Nanobody substitutions against bacterial ribosomal protein uS15

Target, the small ribosomal subunit protein uS15: MNVSTPETIAAFQKNSNDTGSAPVQIALLTDRINNLTTHFKTHKSDRHSRHGLLKIIRKRQKQLKYLKRTDSEQYYHVIKQLGIRDK

Starting nanobody: EVQLVESGGGTVQPGGSLRLSCEVSGTFRDIVFMGWDRQAPGKQRELVATIMGVNYIIYADSVKGRFAISRDKDKNTVYLEMNNLKPEDTAVYYCDVEVDDLGGPGARLSWGQGTQVTVSS

This is the structural model for those sequences.
Amino acid sequence: MNVSTPETIAAFQKNSNDTGSAPVQIALLTDRINNLTTHFKTHKSDRHSRHGLLKIIRKRQKQLKYLKRTDSEQYYHVIKQLGIRDK
Amino acid sequence: EVQLVESGGGTVQPGGSLRLSCEVSGTFRDIVFMGWDRQAPGKQRELVATIMGVNYIIYADSVKGRFAISRDKDKNTVYLEMNNLKPEDTAVYYCDVEVDDLGGPGARLSWGQGTQVTVSS
């Protein structure tokens, strides 16, 4: 899932002013997570990268919990589009 | 300091199943990362599966769909269910962990002595 920031924003925007909503943030965080996970698989001992990955995972989880609580239809759409496991 | 106890290894025929477990004990605030690596004879140690944080799971491509990692939150224990085992899965499997401890980050990976998994006909 290699998407650029403009494409990521466009895919999940509700309108042209939507640059920080939960779906947009989740999509951007997912892209960062995917890139960092590739590094982690081959550099497992890199403590800074591991902790950075963990922080971003926790940030995405917070946004996912918020979205599930506030708009469950959009939550299921977002996780399906991004390949995120439902909890 | 943490202690790791692996179990569940053994010998199975191709297509068989095994369940590895790793119990983590000692002094720590929380477990941030638990997983499994393996090392076959003459090969480098490689990642098999990792749980990072609460529910972010990473698998090596070679085991995805066949192996399942899980964690028992009440017992600081990680499991690796291995299904449809193949001869290339033969290796020593090591449990590893990173903890959020009282003294900050020490040596990153604490790992056990390993448990042998052998897949042979």
């Amino acid at each position: 899932m290699n998407v650029s920031t403009p494409e990521t924003i466009a895919a999940f925007q509700k309108n042209s002013n939507d640059t920080g909503s939960a779906p947009v943030q989740i999509a951007l965080l997912t892209d960062r997570i995917n890139n960092l996970t590739t590094h982690f698989k081959t550099h497992k001992s890199d403590r800074h990268s591991r902790h950075g990955l963990l922080k971003i995972i926790r940030k995405r989880q917070k946004q996912l919990k918020y979205l599930k609580r506030t708009d469950s239809e959009q939550y299921y759409h977002v996780i399906k589009q991004l390949g995120i496991r439902d909890k | 300091e943490v202690q790791l106890v692996e179990s569940g290894g053994g010998t199975v025929q191709p297509g068989g199943s095994l369940r590895l477990s790793c119990e983590v004990s000692g002094t720590f605030r929380d477990i941030v990362f638990m997983g499994w690596d393996r090392q076959a004879p003459g090969k480098q140690r490689e990642l098999v599966a990792t749980i990072m944080g609460v529910n972010y799971i990473i698998y090596a491509d070679s085991v995805k769909g066949r192996f399942a990692i899980s964690r028992d939150k009440d017992k600081n224990t990680v499991y690796l269910e291995m299904n449809n085992l193949k001869p290339e899965d033969t290796a020593v499997y090591y449990c590893d962990v990173e903890v959020d401890d009282l003294g900050g980050p020490g040596a990153r990976l604490s790992w056990g002595q390993g448990t042998q998994v052998t897949v042979s006909s």

The site was mostly helical, with a hydrophobic patch (target Ile33, Phe40, Leu53, Leu54 and Ile57) bordered by lysines and arginines. The nanobody's CDR1 and CDR2 covered the patch, while acidic framework and CDR3 residues paired with target Lys41, Lys44 and Arg50.

Numbering is sequential along each chain, with no antibody scheme, and residues are the binder's unless marked as the target's. Every structure and outcome here is a computed prediction, with no lab measurement behind it.

1. Following Thr50→Ile and Tyr56→Gln in CDR2, the binder was predicted to bind far less tightly than the start. Thr50 had rested on target Phe40, while Tyr56 lay against target Ile33 and Ile57 and hydrogen-bonded to target Thr37. The variant could not be placed reliably, so losing the aromatic ring is only a possible cause.

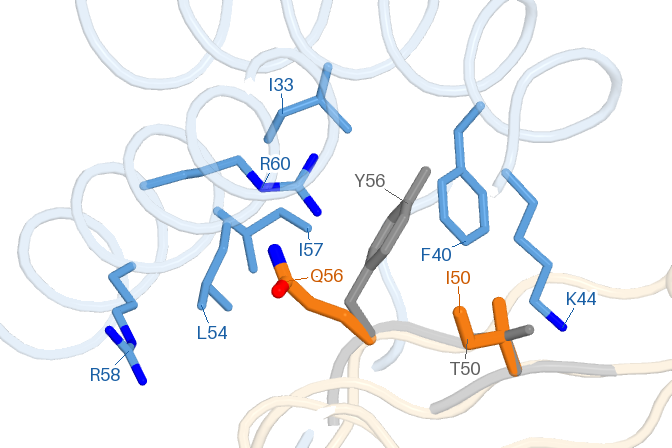
Tyr56→Gln and Thr50→Ile overlaid on the earlier pose near target Ile33, Phe40 and Ile57, with old side chains gray, new ones orange and target residues blue. Dashes in these pictures mark polar contacts in a single prediction; the text counts only contacts that most of the models share.

2. Combining Phe33→His in CDR1 with Ile58→Leu and Tyr59→Ser in CDR2 greatly hindered predicted binding. Phe33 and Ile58 had both contacted target Phe40, whereas Tyr59 only grazed target Lys41. No dependable pose emerged, but a more polar ring and a differently branched side chain may have disturbed the hydrophobic fit.

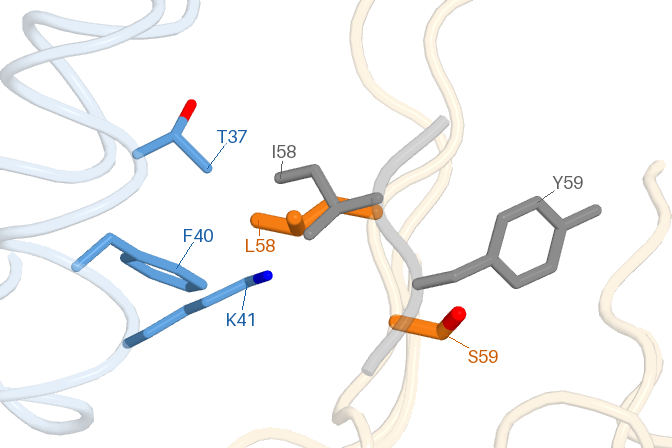
Ile58→Leu and Tyr59→Ser beside target Thr37, Phe40 and Lys41.

3. In silico, affinity with Tyr56→Phe and CDR3's Asp96→Trp declined sharply relative to the start. These removed the hydroxyl suited to bonding with target Thr37 and the charge that paired with target Lys44. Either loss could have mattered, and the new binding mode was uncertain.

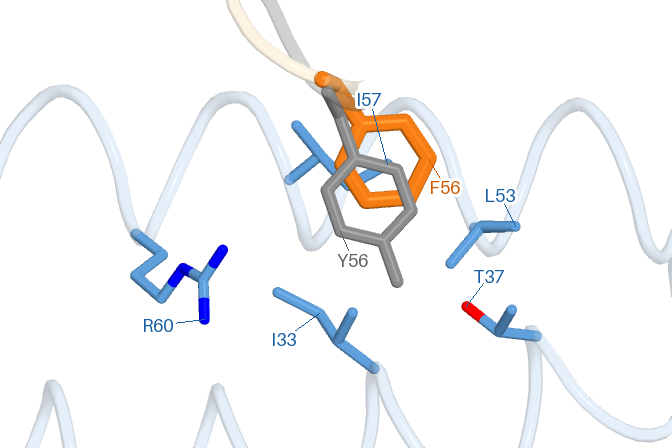
Tyr56→Phe overlaid on the earlier pose near target Ile33, Thr37 and Ile57.

4. After Met52→Leu and Tyr56→Arg in CDR2, much weaker binding was expected. Met52 had spanned target Phe40, Leu53, Leu54 and Ile57, with Tyr56 covering the patch's edge. Arginine plausibly suited this greasy spot on a basic surface poorly, though there was no trustworthy structure to check.

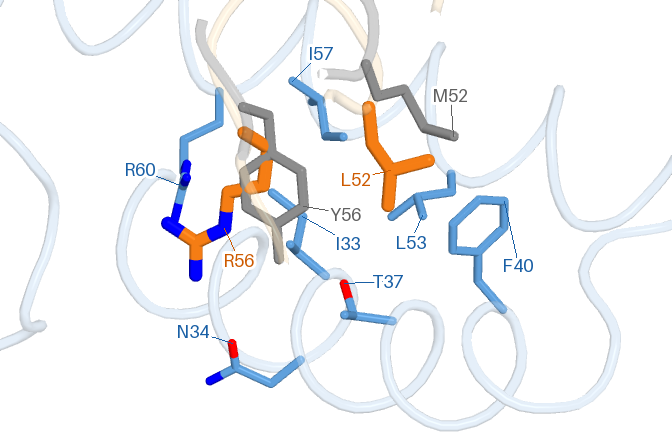
Tyr56→Arg and Met52→Leu overlaid on the earlier pose near target Ile33, Phe40 and Ile57.

5. For this binder, Asp96→Ser with Pro105→Ile in CDR3 severely hindered modelled binding. Serine could not keep the salt bridge to target Lys44. Pro105 had only brushed target Arg47, but may have stiffened the loop. The variant's own contacts remained unresolved.

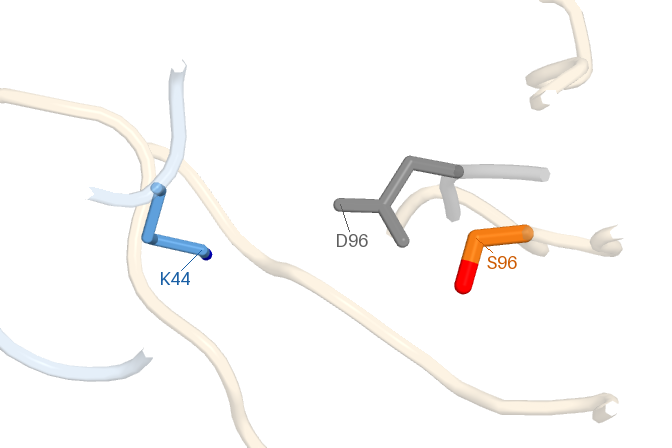
Asp96→Ser beside target Lys44.

6. Computed affinity with Met52→Leu and CDR3's Arg108→Ile was about on par with the current lead, still the start. Leu52 touched target Arg50 and Leu53, covering less of the patch, and position 108 made no lasting contact either way. New backbone hydrogen bonds from Tyr59 to target Lys41 and from Pro105 to target Arg47 may have compensated. Neither substitution was kept.

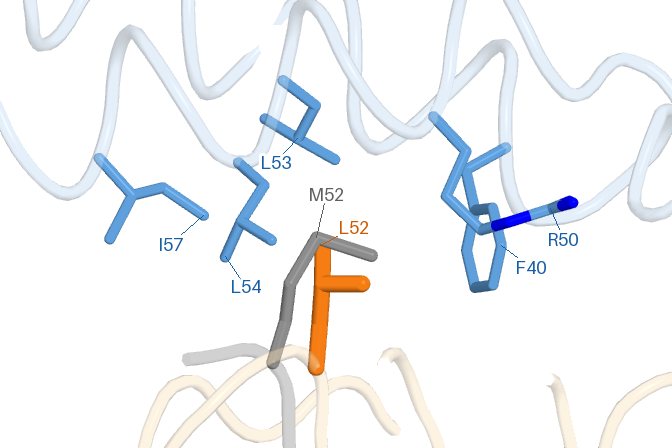
Met52→Leu among target Phe40, Arg50, Leu53, Leu54 and Ile57.

7. Following Met52→Tyr, Asp96→Trp and Arg108→Trp, the binder was predicted to bind less tightly. Bulky rings replaced both the flexible methionine on the patch and the aspartate paired with target Lys44. Crowding or the lost charge could explain the result, but the pose was too uncertain to tell.

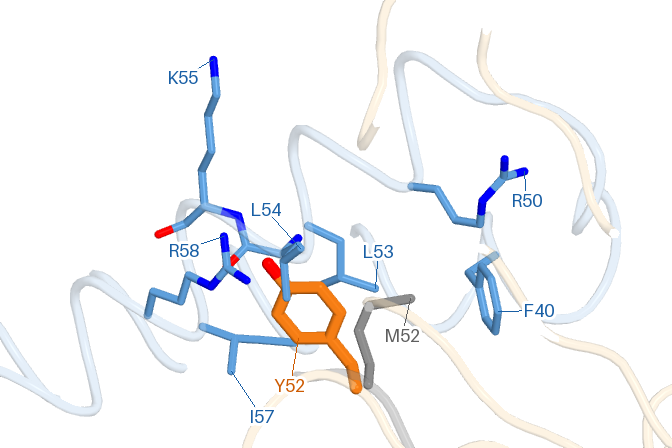
Met52→Tyr overlaid on the earlier pose near target Phe40, Leu53, Leu54 and Ile57.

8. Together, Phe33→Tyr and Met52→Ile hindered predicted binding. Phe33 had sat against target Phe40, Lys44 and Arg50, and Met52 also reached that target phenylalanine. An added hydroxyl or a branch near the backbone may have fitted poorly there, although no reliable arrangement was found.

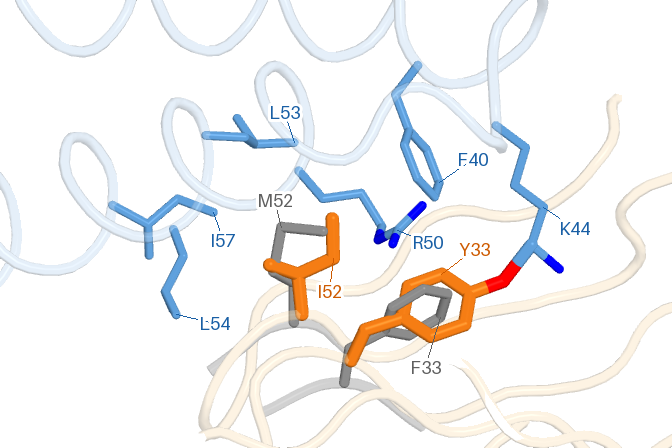
Met52→Ile and Phe33→Tyr near target Phe40, Lys44, Arg50 and Leu54.

9. In silico, affinity with Asp30→Arg and Phe33→Met in CDR1 improved greatly over the start. Met33 kept contact with target Phe40 and Arg50, and the Tyr59 backbone gained a hydrogen bond to target Lys41. Position 30, previously disengaged, now put a positive charge near target Arg58, which hardly explains a gain. Flexible methionine may have fitted better than the ring, but neither substitution was tested alone. This became the current lead.

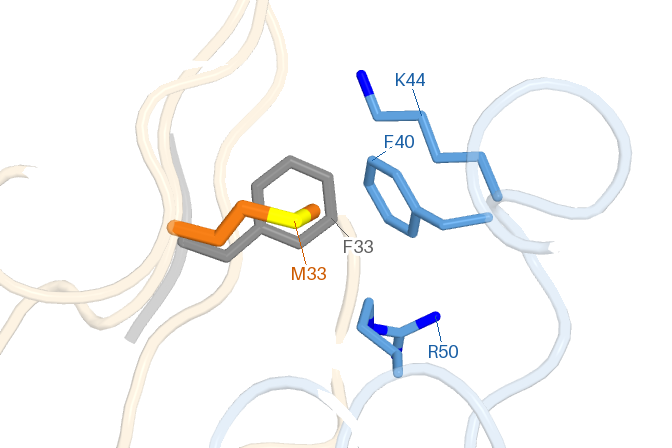
Phe33→Met beside target Phe40, Lys44 and Arg50.

10. After Tyr59→Arg and CDR3's Leu109→Asn, binding was expected to be weaker than the current lead's. Asn109 hydrogen-bonded to target Arg50, which leucine had scarcely reached. However, position 59 lost its backbone bond to target Lys41, Thr50 lost a bond to target Lys44, and binder Lys64 approached target Lys41. Extra positive charge in this region was probably unhelpful.

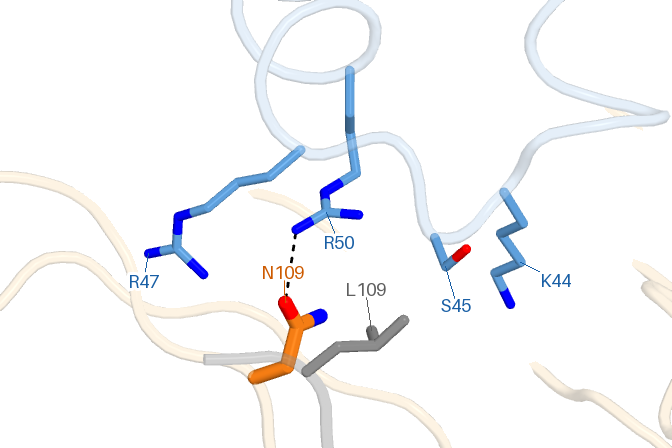
Leu109→Asn near target Lys44, Arg47 and Arg50.

11. For this binder, CDR1's Val32→Asn with Leu109→Glu helped predicted binding. Both old side chains had made only glancing contact in the current lead. Asn32 now lay against target Leu54 and hydrogen-bonded to target Arg58, while Glu109 formed a salt bridge with target Arg50. These partners for the basic rim apparently outweighed hydrogen bonds lost at Thr50 and Tyr59. Both substitutions were carried forward.

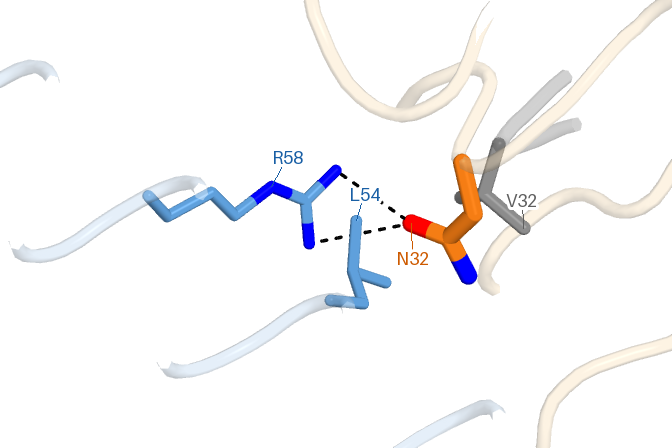
Val32→Asn beside target Leu54 and Arg58.

12. The Met33→Tyr, Tyr56→Trp variant's computed affinity fell far below the current lead's. Met33 had nestled among target Phe40, Lys44 and Arg50, and Tyr56 had combined packing with its bond to target Thr37. Both replacements were larger, suggesting crowding, though no credible pose confirmed it.

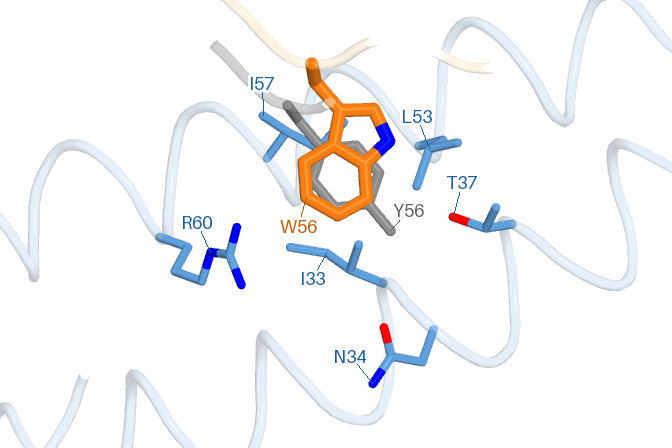
Tyr56→Trp near target Ile33, Thr37 and Ile57.

13. Following Met33→Trp and CDR2's Asn55→Ile and Ile58→Leu, the binder was predicted to bind far less tightly. Asn55 had contacted target Lys87 and bonded through its backbone to target Arg85, while Ile58 had lain against target Thr37, Phe40 and Lys41. Tryptophan may have been too large at 33, but the pose was unresolved and any of the three could have contributed.

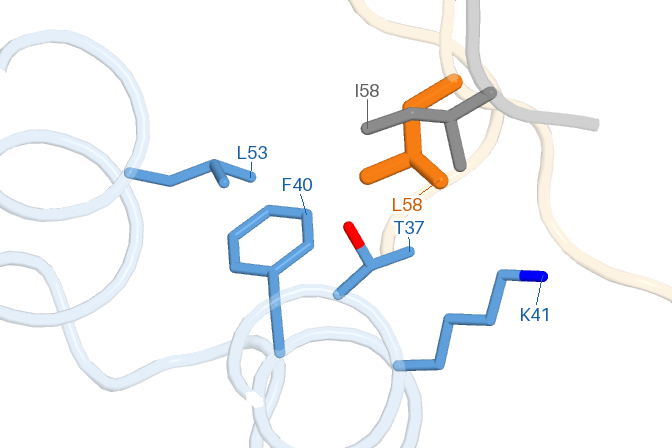
Ile58→Leu near target Thr37, Phe40 and Lys41.

14. Pairing Asn32→Ile with Met52→Tyr strongly hindered modelled binding. Isoleucine's side chain could not hydrogen-bond to target Arg58, and tyrosine again put a rigid ring where methionine had fitted the patch. Both explanations are tentative, since the binder had no well-defined placement.

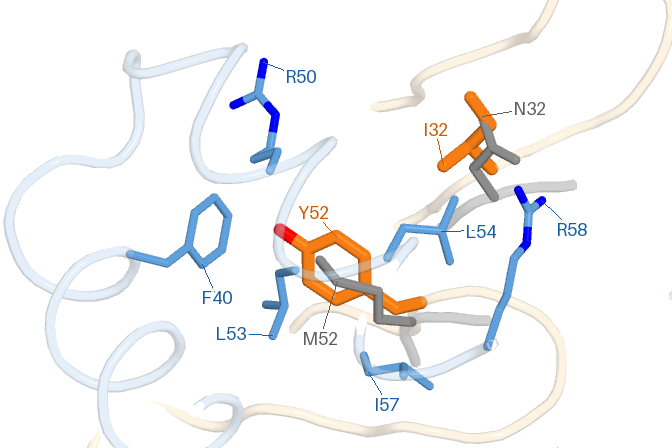
Met52→Tyr and Asn32→Ile near target Phe40, Leu54 and Arg58.

15. In silico, affinity with Met52→Ile and Asn55→Asp declined steeply. Ile52 reached the same hydrophobic residues as methionine, but Asp55 lost the backbone bond to target Arg85 and only skimmed target Gln61 and Lys87. Met33 also came away from target Phe40. These modest shifts do not fully explain so large a drop.

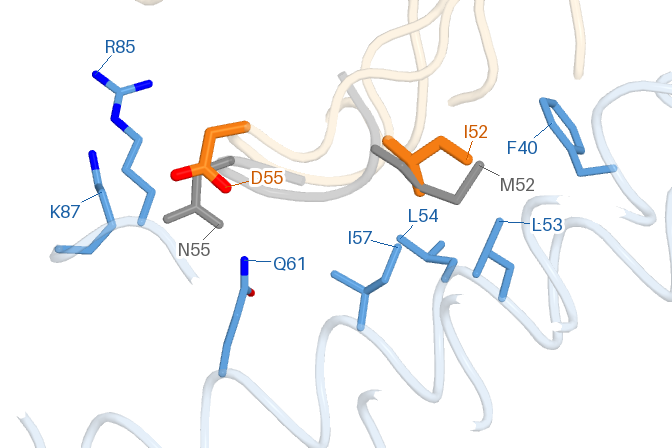
Met52→Ile and Asn55→Asp with target Phe40, Ile57, Arg85 and Lys87.

16. After Asn55→Gly, Tyr56→Leu and Glu109→Asp, weaker binding was expected. Asp109 preserved the salt bridge to target Arg50. Leu56 held on to target Ile57 but lost target Ile33 and Thr37, and Gly55 retained only a faint contact with target Arg85. The thinner CDR2 interface seems the likelier cause.

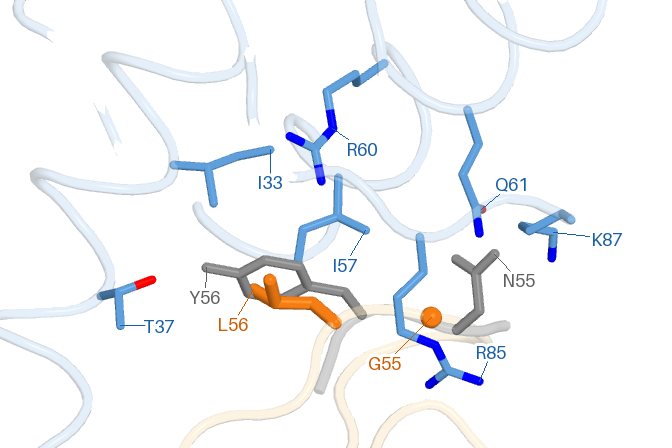
Tyr56→Leu and Asn55→Gly near target Ile33, Thr37, Ile57 and Arg85.

17. For this binder, Met52→Leu, Val54→Glu and Ile58→Val in CDR2 helped predicted binding. Glu54 formed a salt bridge with target Lys65, where valine had lacked a steady partner. Leu52 covered target Phe40, Leu53 and Ile57, Val58 kept isoleucine's contacts, and the Ile31 backbone gained a bond to target Arg58. The new charge pair is a plausible contributor, though it was not isolated. All three entered the current lead.

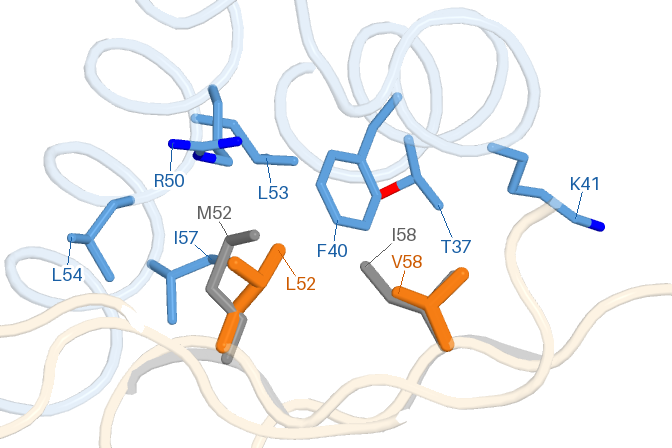
Met52→Leu and Ile58→Val near target Thr37, Phe40, Leu53 and Ile57.

18. Computed affinity with Gly53→Gln and Asn55→Tyr in CDR2 declined relative to the current lead. Both positions had been marginal in that design. Gln53 now engaged target Leu54, Ile57 and Arg58, and Tyr55 engaged target Ile57, Arg60, Gln61 and Arg85. Meanwhile, target Arg58 lost its packing with binder Arg30 and its hydrogen bonds to binder Ile31 and Asn32, suggesting that CDR2 gained contacts at CDR1's expense.

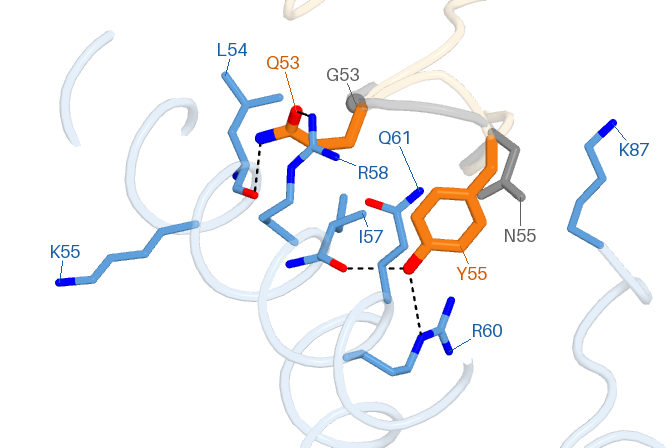
Asn55→Tyr and Gly53→Gln near target Leu54, Ile57, Arg58, Arg60 and Gln61.

Design 17 was the best overall, with predicted binding far stronger than the start's. It carried Asp30→Arg, Val32→Asn, Phe33→Met, Met52→Leu, Val54→Glu, Ile58→Val and Leu109→Glu.

Final sequence: EVQLVESGGGTVQPGGSLRLSCEVSGTFRRINMMGWDRQAPGKQRELVATILGENYIVYADSVKGRFAISRDKDKNTVYLEMNNLKPEDTAVYYCDVEVDDLGGPGARESWGQGTQVTVSS

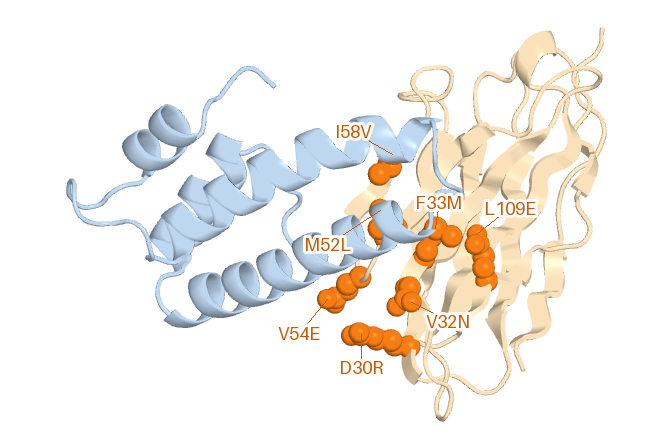
The final complex, with the target pale blue, the binder pale orange and side chains that differ from the start as orange spheres.

For this target, the predictions favored moderately sized aliphatic side chains on and around the hydrophobic patch: methionine at binder position 33, leucine or methionine at 52, and valine or isoleucine at 58. They also favored keeping Tyr56, which supplied both a ring for packing and a hydrogen bond. Around the basic rim they favored acidic or polar partners: Asp37 and Asp96 for target Lys44, Asp61 for target Lys41, Glu98 and Glu109 for target Arg50, Glu54 for target Lys65, and Asn32 for target Arg58.

Because substitutions always came in groups, each preference is an inference. With that caveat, the predictions argued against replacing Tyr56, Asp96 or Asn55, and against tyrosine or tryptophan at 33, tyrosine or isoleucine at 52, and leucine at 58. They favored adding an acid where it could reach a specific basic partner, and avoiding bulk that displaced existing hydrogen bonds.